User: The target is a TOPRIM nucleotidyl transferase/hydrolase domain-containing protein: MVLSEGETEDQVLPLLFETYCGKTTFELGINFVAVNGSGAKYLPFLILAKDFDIPVFIFSDGESKTVQELKTNYEKVFGSVDLMSCNNITILNNTDFEGYLLEQNYTALIEHSIKLVNGENFIENWIERKNGTPLKPKKSARPPCTLCNQPIFESLLRDYSGDEGRKRAILEILDSSKPQYAKAIAESLLSLTADELPQKLKDLFQQITTGIGYESLTNTTSDS
The starting design is a minibinder: SQREIEKLIYEAAELLVAAHEAEENGKSPETARRLRQEAREILEEIREYFRRQAERQRRRRRR
Where do they meet?

Reply: The binder's two helices cover a largely hydrophobic stretch of the target, including Phe26, Val33, Pro44, Phe45, Ile47, Leu48 and Phe52, bordered by acidic Asp10, Glu27 and Asp51. Structures and the effects of replacements all come from prediction, not measurement. Each trial alters the template, the best binder so far.

User: Trial 1 makes I9P, L16K, V17L and A54S. In helix 1, Ile9 touches target Asn31, Val33 and Phe45; Leu16 touches Ile47, Leu48, Asp51 and Phe52; and Val17 touches Pro44. In helix 2, Ala54 meets target Phe26 and Glu27. What happens?

Reply: Predicted affinity is far lower, and the template stays. No reliable complex emerges. Proline may disrupt helix 1, and lysine puts charge against a mostly hydrophobic patch.

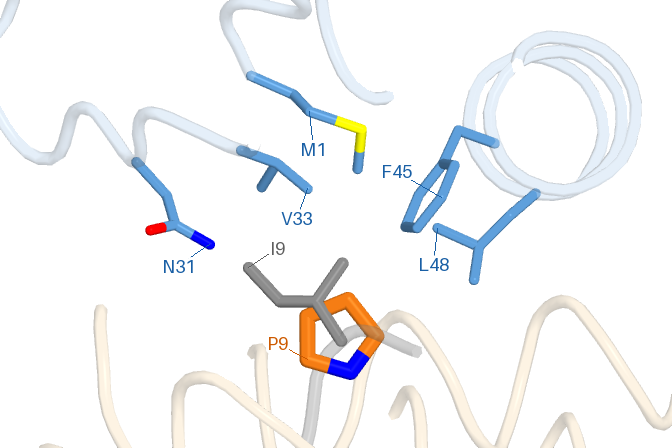
I9P near target Asn31, Val33 and Phe45, with the old side chain gray, the new one orange and target residues blue. Throughout, dashed lines are the polar contacts of just the one model drawn; the description keeps to bonds found in a majority of the models.

User: Trial 2 makes I5L, E6D, A54L and R62F. Ile5 grazes target Asn31, Glu6 touches Val33 and hydrogen-bonds to Ala34's backbone near Asp10, and Ala54 meets Phe26 and Glu27. Binder Arg62 has no steady partner.

Reply: These are predicted to impair binding severely and are dropped. Asp6 loses target Val33 and Ala34 but remains near Asp10, while Leu54 loses Phe26. Shorter aspartate plausibly keeps the repulsion without the compensating contacts.

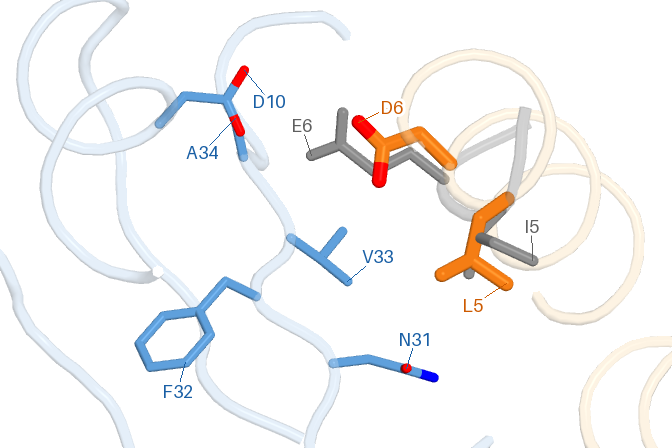
E6D and I5L near target Asp10, Asn31, Val33 and Ala34.

User: What about trial 3, I9V and A54V? Ile9 rests on target Asn31, Val33 and Phe45, and Ala54 on Phe26 and Glu27.

Reply: This design is less likely to bind, by the model, so the template stands. Both valines keep the same partners, leaving the loss unexplained by contacts. Valine's modest helix propensity could contribute.

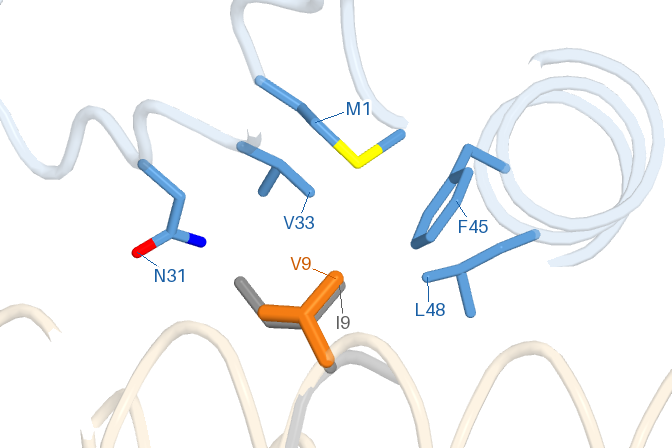
I9V beside target Asn31, Val33 and Phe45.

User: Trial 4 combines A12R, V17S, R36G and R61K. Ala12 brushes target Leu48, Val17 touches Pro44, and the binder's Arg36 and Arg61 form salt bridges with Asp51 and Glu27, respectively.

Reply: The set is expected to reduce affinity sharply and is discarded. The binder's placement becomes uncertain. Arginine may crowd target Leu48, and glycine may loosen helix 2.

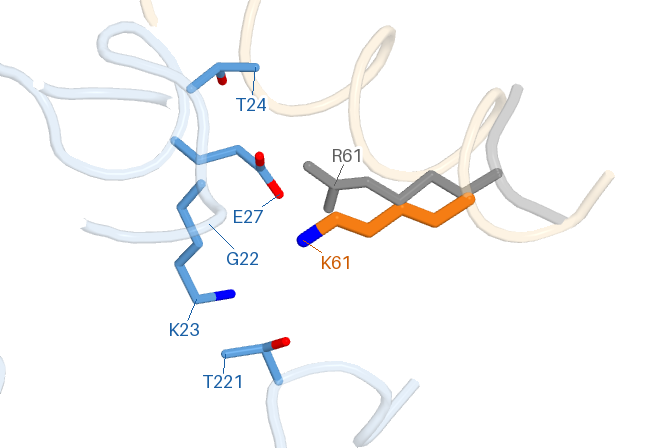
R61K overlaid on the template's pose, near target Thr24 and Glu27.

User: Trial 5 makes Q2Y and Q57I. Gln2 hydrogen-bonds to target Asp10, and Gln57 to Thr24.

Reply: Predicted affinity is higher, and this becomes the template. Tyr2 lies against target Pro14 and Phe26 and hydrogen-bonds to Glu18 and Thr25, while Ile57 touches Thr24 and Phe26. Covering more nonpolar surface probably helps, though neither replacement is tested alone.

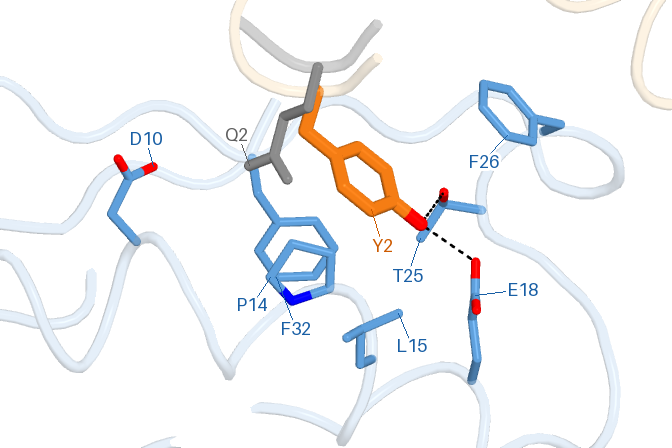
Q2Y among target Asp10, Pro14, Glu18, Thr25 and Phe26.

User: Trial 6 makes Y2R, R40K, L43F and I57A. Tyr2 and Ile57 have those new contacts, Arg40 touches target Phe52, and Leu43 touches Leu48 and Phe52.

Reply: Predicted affinity hardly moves, so the template stays. Arg2 and Ala57 lose target Phe26, but Arg2 forms a salt bridge with Glu18, Phe43 adds Ile54, and Lys40 keeps Phe52. Gains may offset losses.

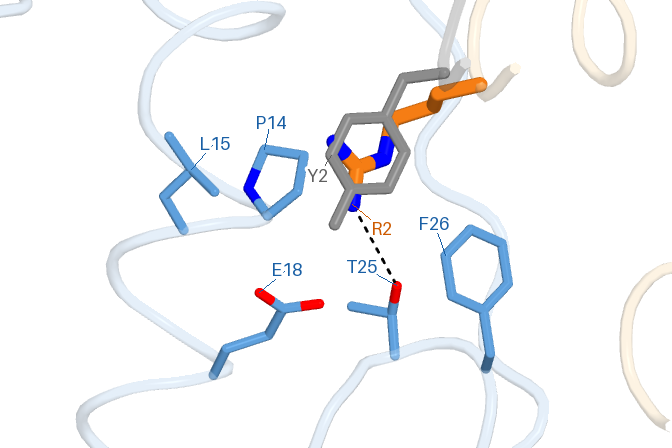
Y2R near target Pro14, Glu18, Thr25 and Phe26.

User: And trial 7, with E6D, R36F, Y49F and F50P? Glu6 meets target Val33 and Ala34, Arg36 now skims Asp51 and Phe52, Tyr49 touches Phe26, and Phe50 spans Thr25, Phe26, Gly29, Ile30 and Asn31.

Reply: They are predicted to diminish binding greatly and are not kept. Phe36 settles against target Asp51 and Phe52, but Asp6 again retains only its repulsion, Phe49 loses contact, and Pro50 touches only Phe26. Proline probably distorts helix 2.

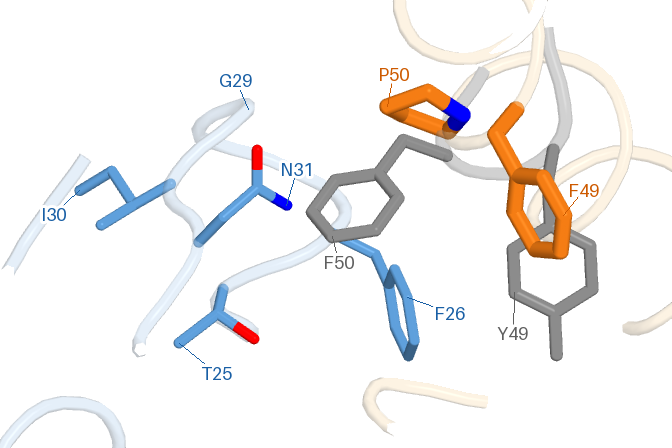
F50P and Y49F near target Phe26, Gly29 and Asn31.

User: Trial 8 makes Y2F, E6S, A12S and F50Y. Tyr2 hydrogen-bonds to target Glu18 and Thr25, Glu6 to Ala34, Ala12 grazes Leu48, and Phe50 covers the stretch from Thr25 to Asn31.

Reply: Binding is predicted to stay about the same, as does the template. Phe2 keeps target Pro14 and Phe26 without hydrogen bonds, suggesting those bonds are dispensable. Ser6 retains Val33 and Ala34 without the charge, Ser12 remains marginal, and Tyr50 hydrogen-bonds to Asn31.

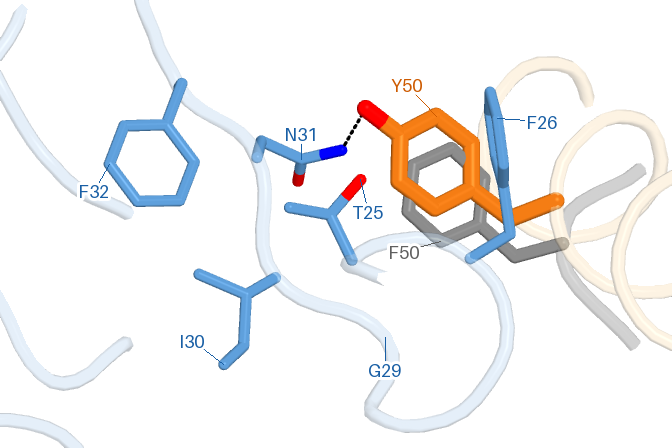
F50Y beside target Thr25, Phe26, Gly29 and Asn31.

User: Trial 9 pairs E6W with A13L. Glu6 meets target Val33 and Ala34, and Ala13 sits against Pro44, Phe45 and Leu48.

Reply: By the model, this binder is much less likely to bind, and it is set aside. No dependable pose is found. Leucine may not fit where alanine nestles, although the bulky tryptophan could also be responsible.

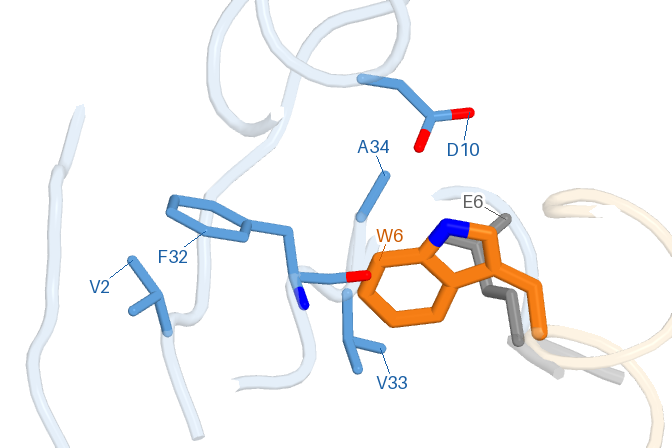
E6W overlaid on the template's pose, near target Asp10, Val33 and Ala34.

User: Trial 10 makes Y10S, A13D, L16I and L43V. Tyr10 contacts target Val33, Ala34, Gly37, Ser38 and Phe45. Ala13, Leu16 and Leu43 all touch target Leu48, among other neighbors.

Reply: Predicted affinity is much lower, leaving the template in place. The binder shifts pose: Ser10 loses contact, Asp13 approaches the like-charged target Asp51, and Ile16 and Val43 retain only Phe52. Losing hydrophobic coverage while adding charge likely unseats it.

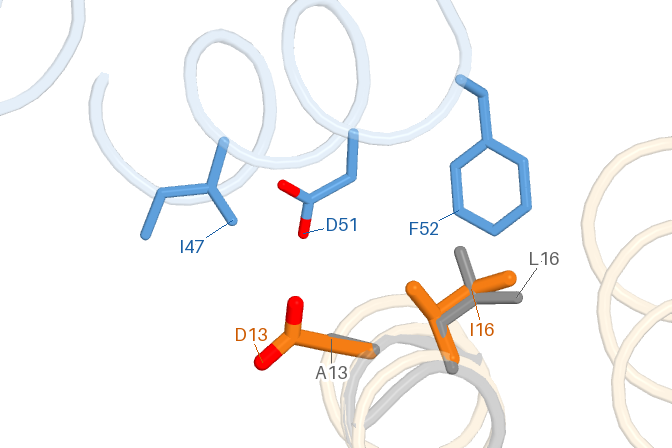
L16I and A13D near target Ile47, Asp51 and Phe52, with the old binder overlaid on the new pose.

User: Trial 11 brings L16F, A39L, F50W and R61L. Leu16 and Ala39 both touch target Phe52, Phe50 lies over Gly29 and its neighbors, and Arg61 pairs with Glu27.

Reply: A large drop in affinity is expected, so none is retained. The model cannot place the binder with confidence. Larger side chains at 16, 39 and 50 may overfill the interface.

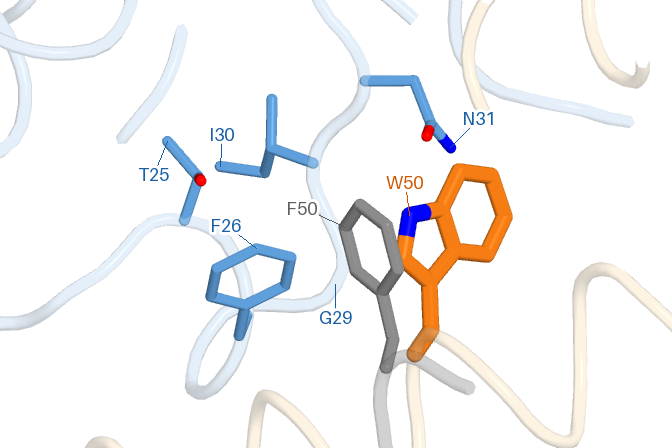
F50W overlaid on the template's pose, near target Phe26, Gly29 and Asn31.

User: How about trial 12, with E6F, A39V, R40A and I46Q? Glu6 meets target Val33 and Ala34, Ala39 and Arg40 touch Phe52, and Ile46 brushes Asn31.

Reply: Predicted affinity is essentially unchanged, and the template remains. Phe6 moves to target Phe26, Val39 keeps Phe52, Ala40 nearly loses it, and Gln46 hydrogen-bonds to Asn31. Binder Tyr2 loses its hydrogen bonds, so the changes may cancel.

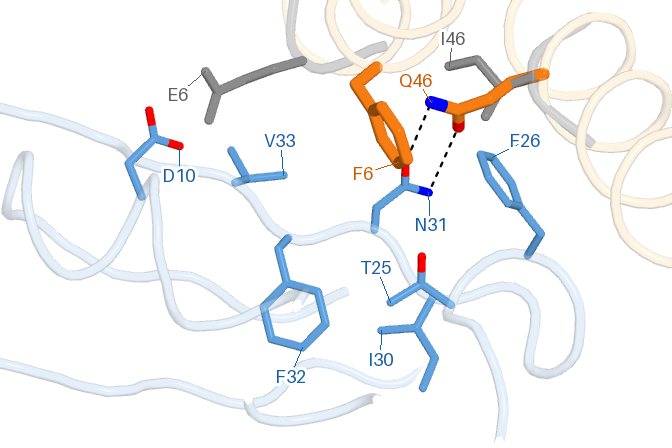
E6F and I46Q near target Phe26, Asn31 and Val33.

User: Trial 13 makes A39V and F50Q. Ala39 touches target Phe52, and Phe50 spans Thr25, Phe26, Gly29, Ile30 and Asn31.

Reply: The pair is predicted to improve binding and enters the template. Val39 keeps target Phe52, while Gln50 touches Gly29 and hydrogen-bonds to Asn31. Binder Ile5 now rests on target Phe26 and Asn31, and Ala12 on Leu48. Tyr50 also bonded to Asn31 in a design with no gain, so a slimmer side chain letting the helices settle may matter more.

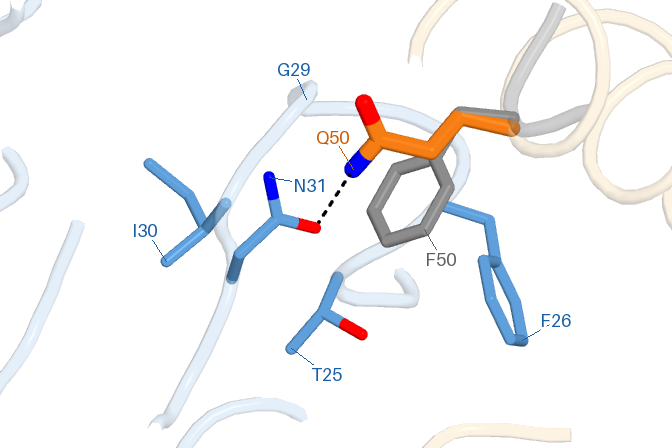
F50Q beside target Phe26, Gly29 and Asn31.

User: Trial 14 makes R3H and R61Y. In this template, Arg3 forms a salt bridge with target Asp10, and Arg61 with Glu27.

Reply: The model predicts little change in binding, and the template is kept. Neither new residue finds a steady partner. These peripheral salt bridges seem to contribute little, perhaps because water competes for them.

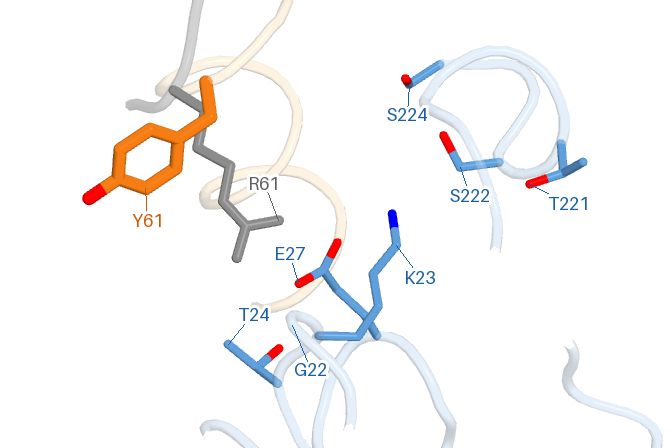
R61Y near target Thr24 and Glu27.

User: Trial 15 makes R3Q and E6Q. Arg3 pairs with target Asp10, while Glu6 sits near that same acid and hydrogen-bonds to Ala34's backbone.

Reply: Expected affinity stays level, so neither is adopted. Gln3 loses the salt bridge, while Gln6 hydrogen-bonds to target Asp10 and Ala34 and touches Val33. Relieving the repulsion may simply balance the lost attraction.

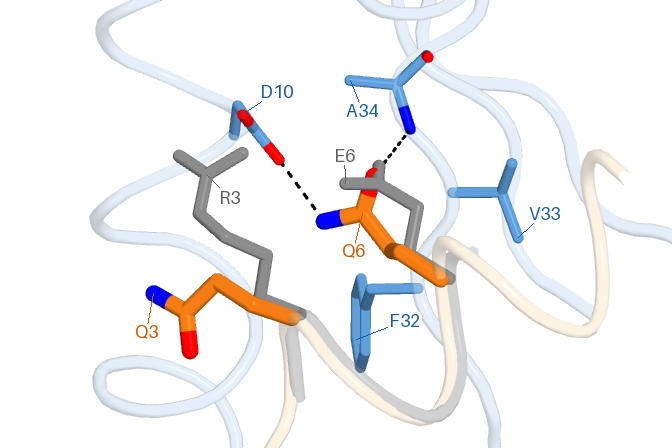
E6Q and R3Q near target Asp10, Val33 and Ala34.

User: Trial 16 makes Y10I, L16A, V17L and H20R. Tyr10 contacts target Val33, Ala34 and Phe45; Leu16 touches Ile47, Leu48, Asp51 and Phe52; Val17 touches Pro44; and His20 touches Ile47 and hydrogen-bonds to Asp51.

Reply: Together they are predicted to boost binding, giving a new template. Ile10 meets target Gly37 and Phe45, Ala16 keeps only Leu48, Leu17 adds Ile47, and Arg20 forms a salt bridge with Asp51. Trimming position 16 may let its neighbors fit better, though credit cannot be divided.

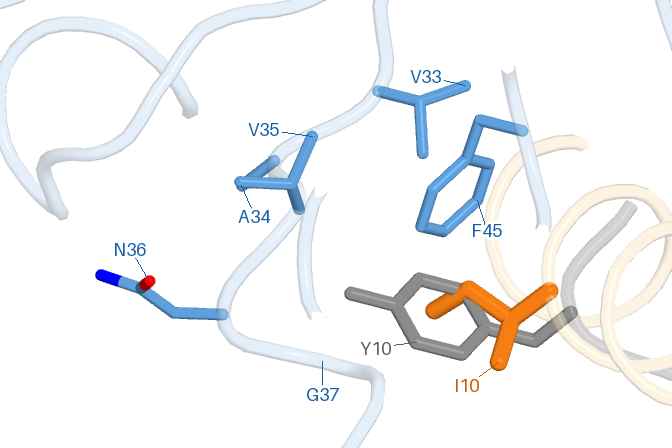
Y10I near target Val33, Ala34, Gly37 and Phe45.

User: Trial 17 makes R36E, V39I, R40L and A54D. Arg36, Val39 and Arg40 all touch target Phe52, and Ala54 meets Phe26 and Glu27.

Reply: Predicted affinity is about the same, and the template holds. All three replacements around target Phe52 keep touching it, suggesting a tolerant edge. Asp54 keeps its partners but brings like charge to Glu27, whose salt bridge with binder Arg61 disappears.

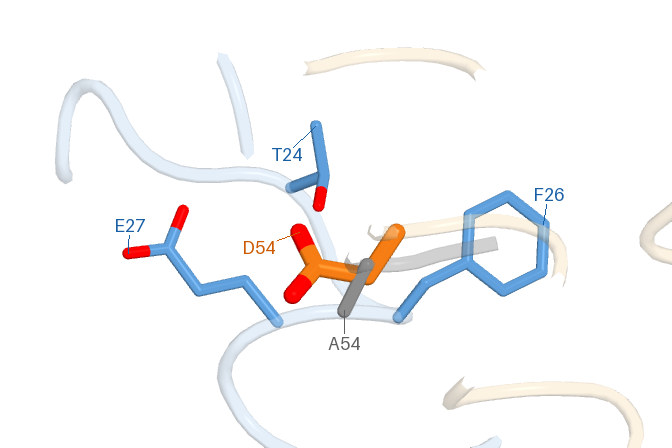
A54D beside target Thr24, Phe26 and Glu27.

User: Which design is best overall?

Reply: The trial 16 design carries Q2Y, Y10I, L16A, V17L, H20R, A39V, F50Q and Q57I. Its interface is confidently modelled, and its predicted affinity is far higher than the starting design's.

Its sequence is: SYREIEKLIIEAAELALAAREAEENGKSPETARRLRQEVREILEEIREYQRRQAERIRRRRRR

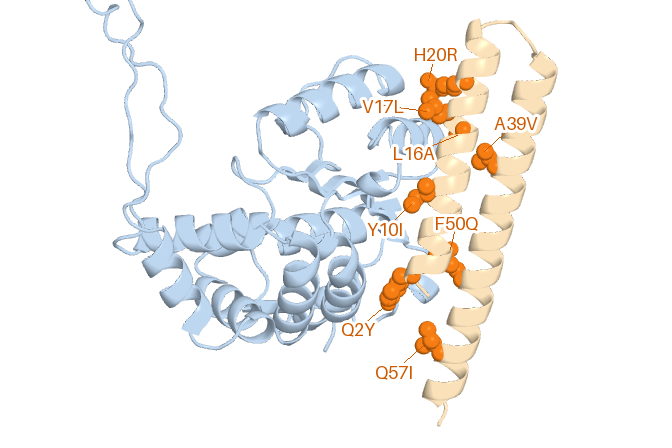
The whole final complex, with the target pale blue, the binder pale orange and side chains that differ from the start as orange spheres.

User: What does this target want from a binder?

Reply: The predictions favor a closely fitted hydrophobic face on helix 1: Ile9 and Ile10 against target Phe45, small alanines at 12, 13 and 16 against Leu48, and Leu17 over Pro44 and Ile47. At its ends, they favor Tyr2 on target Pro14 and Phe26, although phenylalanine or arginine seems tolerated, and Arg20 paired with Asp51.

On helix 2, the preferred design has nonpolar Val39 and Leu43 against target Phe52, polar Gln50 at Asn31, and Ile57 at Thr24. Binder positions 3, 40 and 61 look permissive.

The predictions argue against proline within either helix, aspartate at 6, bulk or charge at 13 and 16, and tryptophan at 50. These preferences remain inferences, since the replacements always come in groups.